Substitutions in a minibinder against a Lutibacter Calx-beta domain protein

The target is a Calx-beta domain-containing protein from Lutibacter.

Target sequence: MRKYLLLFVILATFNSCNDSDCDLYSTGPPITYVELVDSDTGENIFTSGEYQYTDIEVVNAEGETVTSDFIYENDYNIIRFIPYTYSSSNVIFIKVEDNINEDDINVKITFDIKKVETECYTNYYIENLEVENYLSETDANTGLLTIKV

Starting binder: QEMSQEEKIELILIKRIFKRLEELFEMLEQMPIGSPERKIVMEIIQILQLLHEYLNERQARYARERQRQQQ

All structures and binding outcomes here are computer predictions, not measurements.

1. The first step combined R20P, F25E and H52F. In the starting design, Arg20 hydrogen-bonded to target Ser16, Phe25 lay against target Tyr84, Thr85 and Tyr86, and His52 bonded to the backbone of target Thr27. The set was predicted to be harmless but no help, so the start remained the incumbent. Pro20 and Phe52 gave up their hydrogen bonds, while Glu25 made new ones to Thr85 and the Tyr86 backbone. Gains and losses may have cancelled.

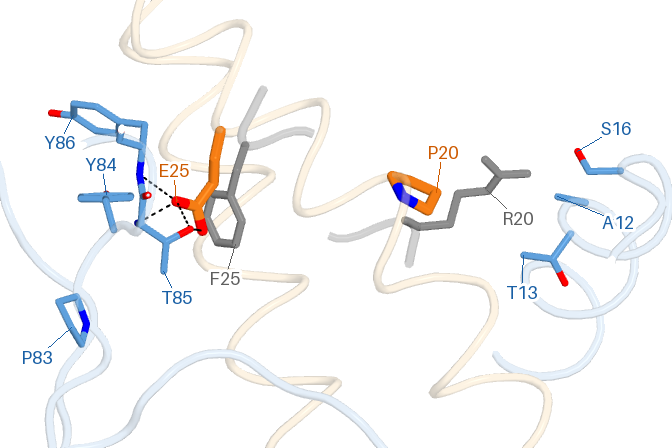
F25E and R20P near target Ser16 and Tyr84 to Tyr86, with old side chains gray, new ones orange and target residues blue. Only one of the repeated predictions is pictured each time, with dashes for its possible hydrogen bonds; the text goes by what most predictions agree on, which may be fewer bonds.

2. K15Y, F18Q, E22W and F25Y all fell in the first helix. Lys15 had touched target Tyr121, Phe18 covered target Thr27 to Pro29 and Tyr124, Glu22 hydrogen-bonded to Tyr124, and Phe25 met target Tyr84 to Tyr86. The variant ranked far worse and had no reliable pose. Replacing the broad nonpolar face of Phe18 with an amide was one plausible cause.

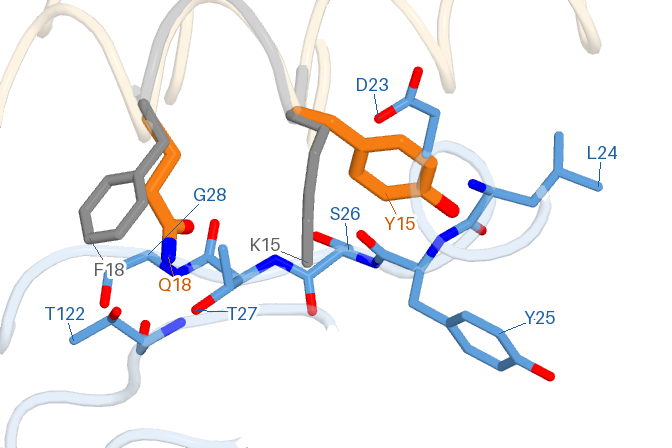
K15Y and F18Q overlaid on the incumbent's pose, beside target Asp23 to Gly28.

3. Next came I12L, E22R and I40V. Ile12 grazed target Asp23, Glu22 bonded to target Tyr124, and Ile40 had no steady contact. By the model, this design was less likely to bind. Its placement was uncertain, but the charge reversal at 22 was a likelier culprit than the conservative substitutions.

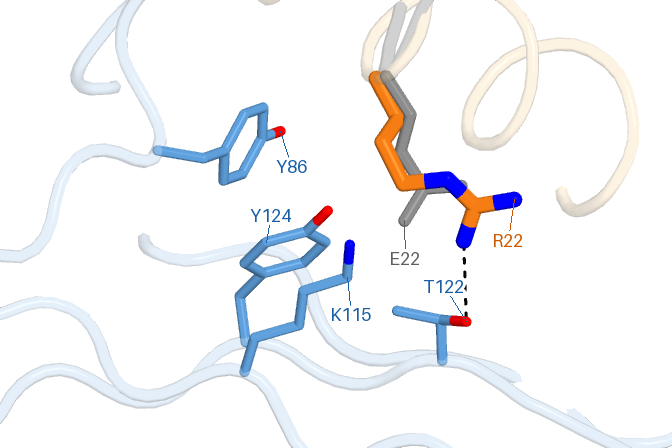
E22R with target Tyr86, Lys115, Thr122 and Tyr124.

4. E43R, Q49Y, L50F and N56P altered the second helix. Glu43 had no lasting contact, Gln49 hydrogen-bonded to target Thr67 and the Pro83 backbone, Leu50 rested on Thr67, and Asn56 bonded to target Ser26. A much weaker binder was expected, and no dependable pose emerged. Proline may have disrupted the helix, or tyrosine may have crowded position 49.

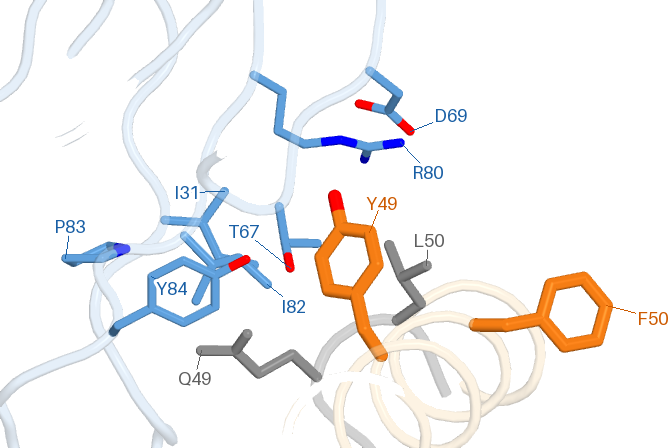
Q49Y and L50F near target Thr67, Arg80 and Ile82 to Tyr84.

5. This step made I12A, E29Y and M42F. Ile12 brushed target Asp23, Glu29 brushed target Tyr86 and Ser87, and Met42 packed against target Glu64 and Tyr84. The substitutions were predicted to diminish binding. The model could not place the variant confidently, leaving the cause open.

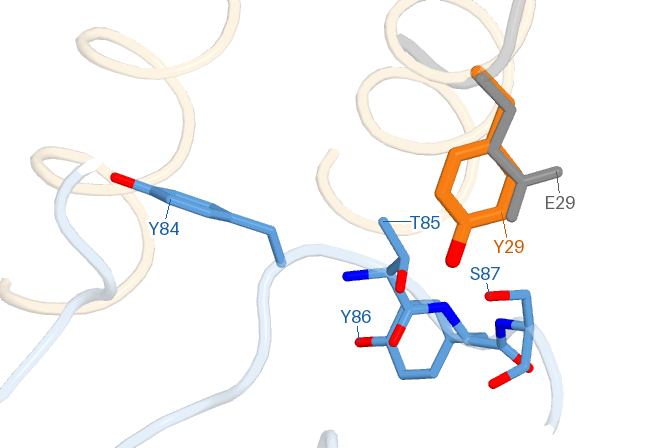
E29Y overlaid on the incumbent's pose, beside target Tyr84 to Ser87.

6. I33V, Q46H, L50W and N56R came together. Ile33, in the loop between the helices, touched target Glu62. Gln46 bonded to the backbone of target Thr65 and, like Leu50, lay on target Thr67, while Asn56 bonded to target Ser26. The design ranked better and became the incumbent. Trp50 spread across target Thr67, Ser68, Asp69, Arg80 and Ile82, and His46 kept the backbone bond while adding one to Thr67. Val33 stayed on Glu62, Arg56 met target Thr27, and binder Ile45 lost target Tyr84. The wide indole ring probably suited the target's strand surface, though its share was not isolated.

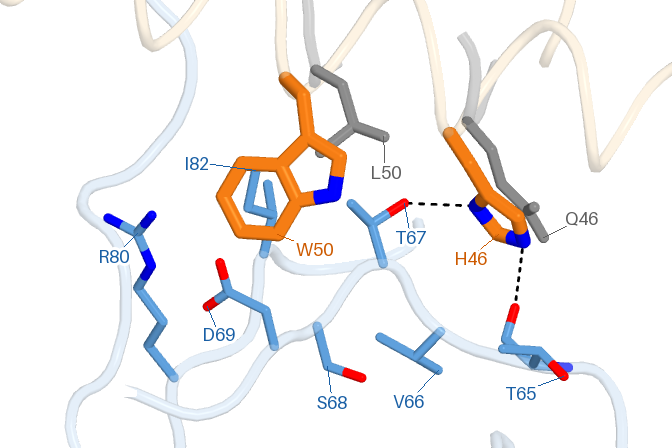
L50W and Q46H against target Thr65 to Asp69, Arg80 and Ile82.

7. E22R, G34I, R38K and E53F followed. Glu22 now only grazed target Tyr124, Gly34 skimmed target Glu64, Arg38 formed a salt bridge with Glu64, and Glu53 touched target Ile31. The combination was predicted to be very harmful, and gave no trustworthy pose. Lysine kept the charge at 38 but may have lacked the reach of arginine, and a branched residue at 34 could have strained the loop.

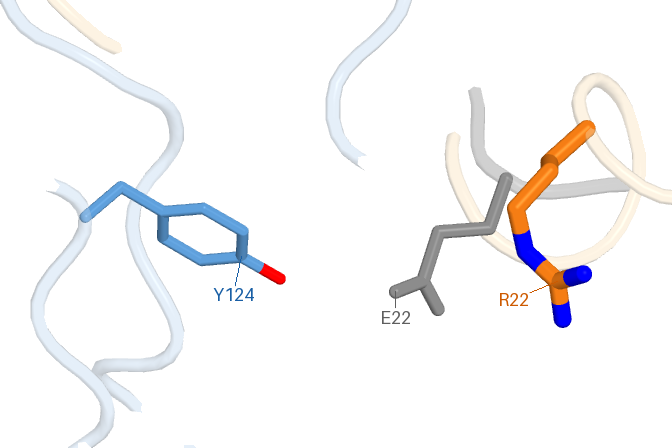
E22R overlaid on the incumbent's pose, beside target Tyr124.

8. G34H, W50N and E53W replaced a glycine at the edge of target Glu64, the tryptophan spanning the target's strands, and the glutamate on target Ile31. The result was expected to be a weaker binder. Asn50 scarcely reached Thr67, His34 held no contact, and binder Arg56 left target Thr27. Trp53 covered the patch Trp50 had vacated, and binder Glu22 settled on target Tyr124. Covering the same surface from the next helical turn was apparently not enough.

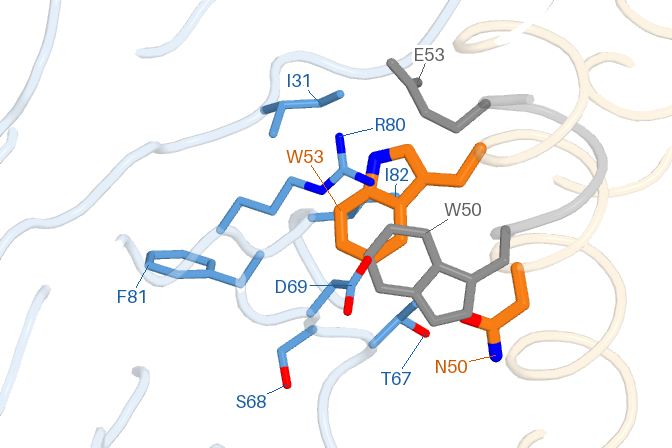
E53W and W50N with target Ile31, Thr67 to Asp69 and Arg80 to Ile82.

9. Before E22I, E53K and R56N, Glu22 lay just within reach of target Tyr124, Glu53 sat on target Ile31, and Arg56 on target Thr27. The model judged the variant far less likely to bind and settled on no pose. Lys53 may have been repelled by nearby target Arg80.

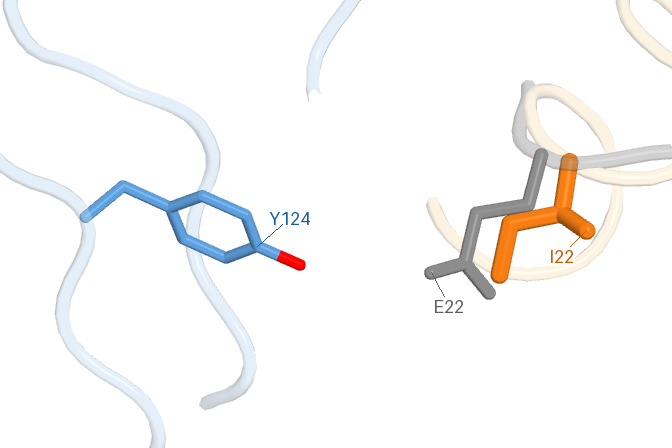
E22I overlaid on the incumbent's pose, beside target Tyr124.

10. The step comprised L11V, E22R and H52Y. Leu11 packed against target Tyr25, Glu22 brushed target Tyr124, and His52 brushed target Thr27 and Gly28. A large loss of binding was predicted, with no firm pose. Arg22 had again appeared in a losing design, suggesting that this position mattered more than its light contact implied.

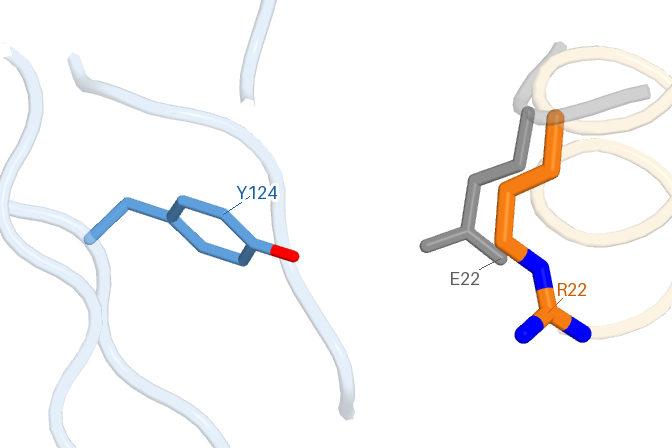
E22R overlaid on the incumbent's pose, next to target Tyr124.

11. I14M, R38N and H52K changed an isoleucine with no steady contact, the arginine paired with target Glu64, and the histidine skimming target Thr27 and Gly28. This design ranked far worse. No reliable pose was available, but short, neutral asparagine could not have kept the salt bridge.

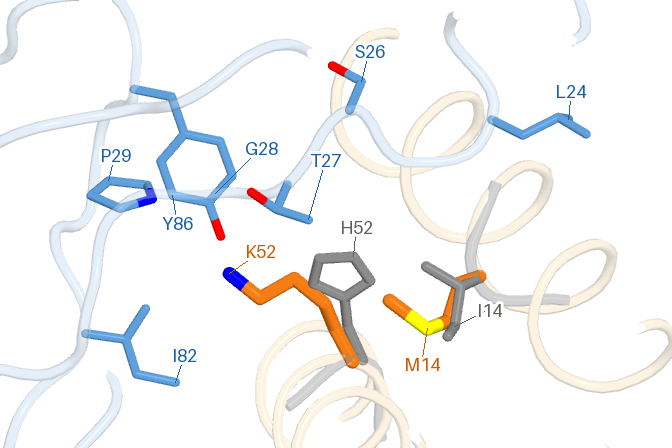
H52K and I14M overlaid on the incumbent's pose, near target Ser26 to Pro29.

12. V33N, R38F, H46N and E53F ran along the loop and second helix. The old residues touched, in order, target Glu62, Glu64, the stretch from Thr65 to Thr67, and Ile31. Predicted binding fell sharply, and the placement was uncertain. Phenylalanine removed the charge facing Glu64, and Asn46 may have been too short for the histidine's hydrogen bonds.

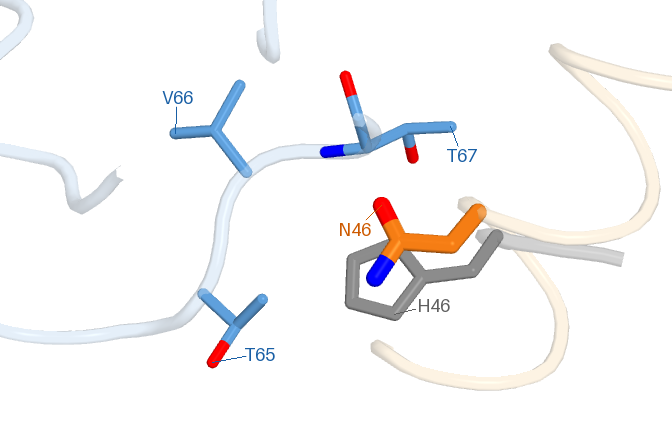
H46N overlaid on the incumbent's pose, beside target Thr65, Val66 and Thr67.

13. M3F, E22Q, R38W and E53D were tried next. Met3 had no stable contact, Glu22 grazed target Tyr124, Arg38 paired with target Glu64, and Glu53 touched target Ile31. The model expected a far weaker binder and offered no convincing pose. Loss of the salt bridge was again a suspect.

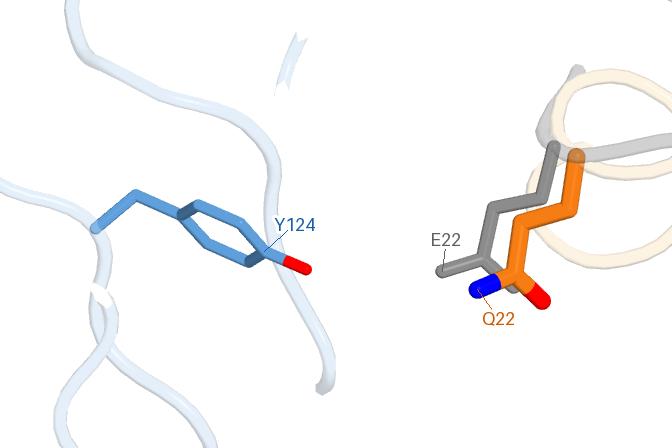
E22Q overlaid on the incumbent's pose, beside target Tyr124.

14. W50Q and H52T replaced the tryptophan lying across target Thr67 to Asp69, Arg80 and Ile82, and the histidine that brushed target Thr27 and Gly28. The pair was predicted to be harmful. Neither new residue held a contact, binder Phe18 lost target Tyr124, and binder Arg56 lost Thr27. Together with step 8, this suggested that a polar amide could not replace the indole at 50.

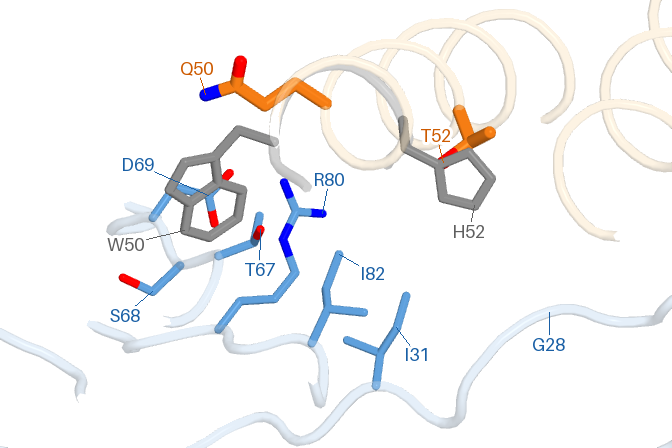
W50Q and H52T with target Gly28, Thr67 to Asp69, Arg80 and Ile82.

15. R38F, M42I and E57R came next. Arg38 was paired with target Glu64, Met42 lightly touched target Glu64 and Thr65, and Glu57 lightly touched target Arg80. The variant was much less likely to bind, by the model, and had no dependable pose. Electrostatics offered a likely reason, since the step removed a positive charge beside Glu64 and added one beside Arg80.

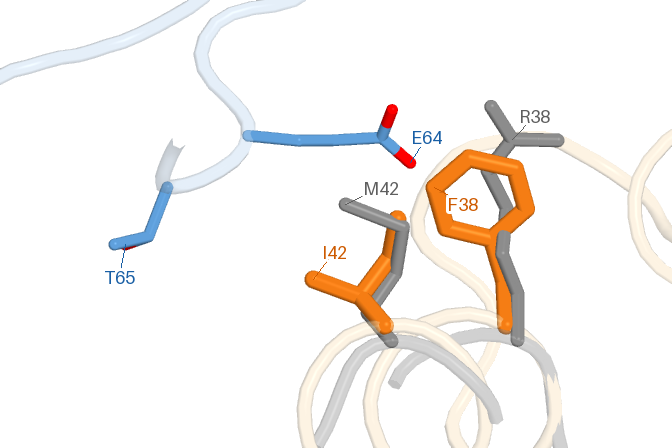
M42I and R38F overlaid on the incumbent's pose, beside target Glu64 and Thr65.

16. Of the residues changed by I9E, L21I and A63V, only Leu21 reached the target, grazing Tyr86. The set was predicted to boost binding and was carried forward. Ile21 packed against Tyr86, while Glu9 and Val63 made no steady contact. That small gain in packing may have helped, but the contacts explained little.

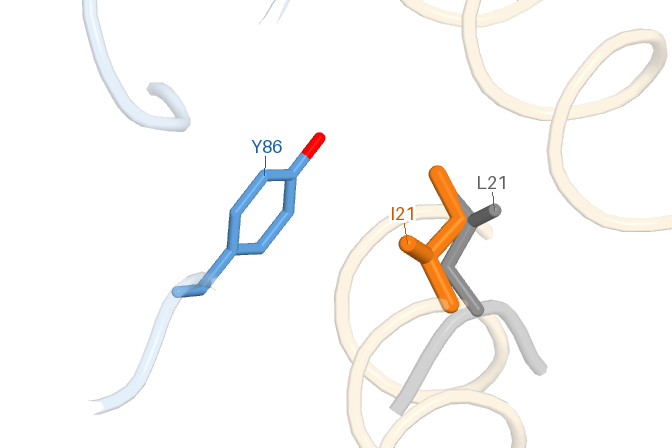
L21I beside target Tyr86.

17. F25A and Q49L were made together. Phe25 had covered target Tyr84 to Tyr86, while Gln49 hydrogen-bonded to target Thr67, Tyr86 and the Pro83 backbone and touched Ile82. The design was expected to be a stronger binder and became the incumbent. Leu49 nestled among target Pro29, Thr67, Ile82 and Tyr84, and Ala25 kept only Tyr86. Binder Glu22, Leu28 and Glu29 gained contacts with target Tyr124, Tyr84 and Ser87, respectively, while Ile21, Arg38 and Trp50 lost some packing. The largely nonpolar site probably suited leucine better than an amide, and alanine may have let the first helix settle differently.

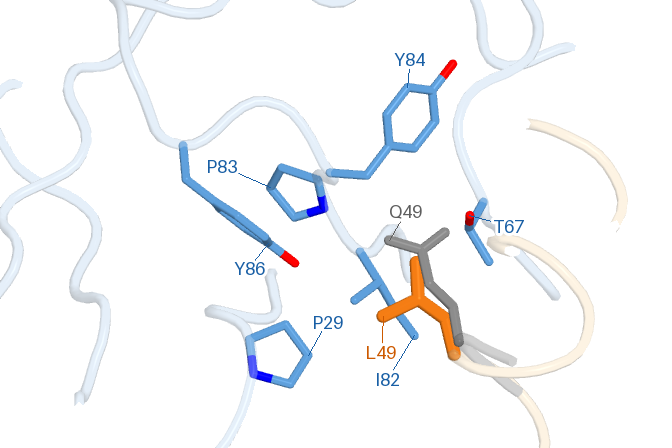
Q49L among target Pro29, Thr67, Ile82 to Tyr84 and Tyr86.

18. G34Y and R56Y replaced the loop glycine near target Glu64 and an arginine now bonded to the backbone of target Thr27. The variant ranked worse. Tyr34 bonded to the backbone of target Glu62 and Tyr56 lay on target Ser26, but the Thr27 bond disappeared and binder Leu49 lost target Tyr84. The new contacts apparently did not repay those losses.

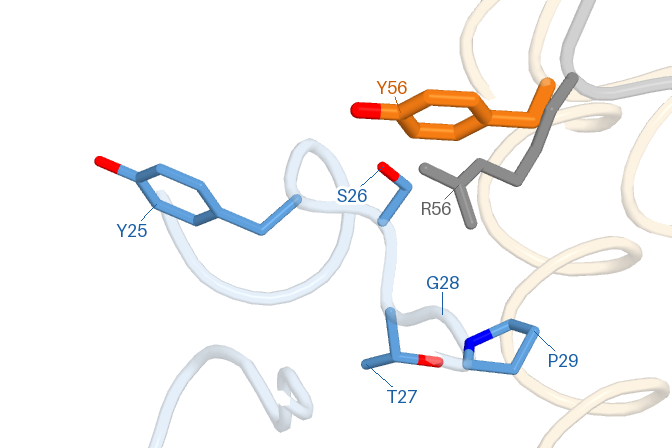
R56Y beside target Tyr25 to Pro29.

19. M42L, H52N and E53L all lay in the second helix. Met42 touched target Glu64, His52 skimmed target Thr27 to Pro29, and Glu53 rested on target Ile31 and Ile82. The substitutions were predicted to be helpful and were kept. Leu42 added target Tyr84, Asn52 bonded to the Thr27 backbone, and Leu53 packed against Ile31, Ile82 and target Arg80. Binder Leu11 and Trp50 gained packing, while His46 lost some and Arg56 gave up its Thr27 bond. Leucine plausibly suited the two isoleucines better than a carboxylate had, though the substitutions were not tested separately.

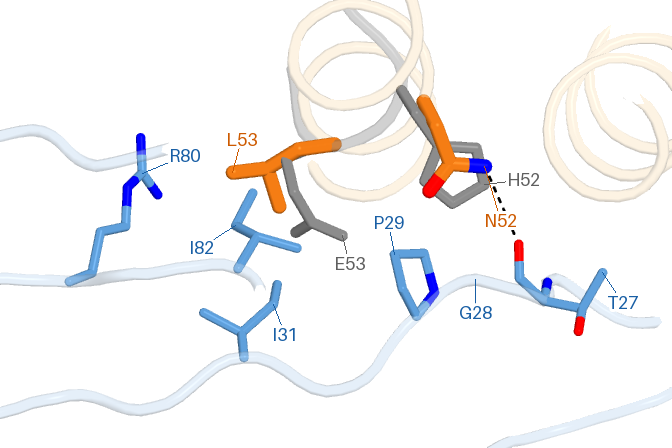
E53L and H52N with target Thr27 to Pro29, Ile31, Arg80 and Ile82.

The design from step 19 was the best overall, carrying the substitutions of steps 6, 16, 17 and 19. It ranked far better than the start, with a confidently predicted interface.

Final binder: QEMSQEEKEELILIKRIFKRIEELAEMLEQMPVGSPERKIVLEIIHILLWLNLYLRERQARYVRERQRQQQ

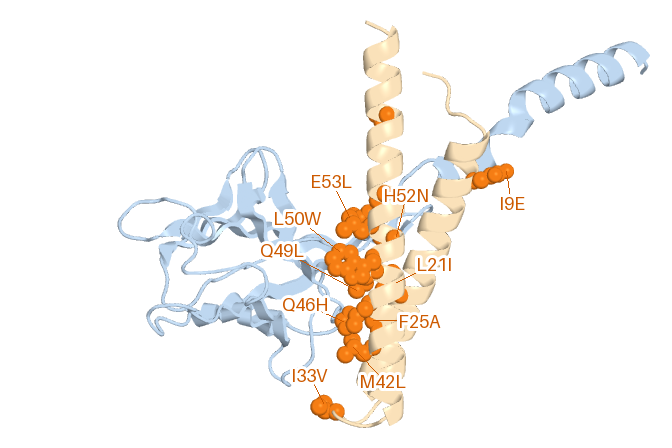
The final complex, with the target pale blue, the binder pale orange and side chains that differ from the start as orange spheres.

The predictions favored a nonpolar core on the binder's second helix: leucines at 42, 49 and 53 against target Tyr84, Pro29, Ile82 and Ile31, with a broad aromatic at 50 over target Thr67 to Asp69. Around it they favored matched polar groups, with His46 bonding to target Thr65 and Thr67, Asn52 and Arg56 to the backbone of the target's Thr27 to Pro29 loop, and Arg38 and Glu57 pairing with target Glu64 and Arg80. On the first helix, Phe18 covered that same loop, Glu22 bonded to target Tyr124, Lys15 paired with target Asp23, and alanine sufficed at 25.

The predictions disfavored designs that replaced Glu22, Gly34 or Arg38, traded Trp50 for an amide, or put aromatic residues or lysine at 53. Every substitution came in a group, so these preferences remain inferences.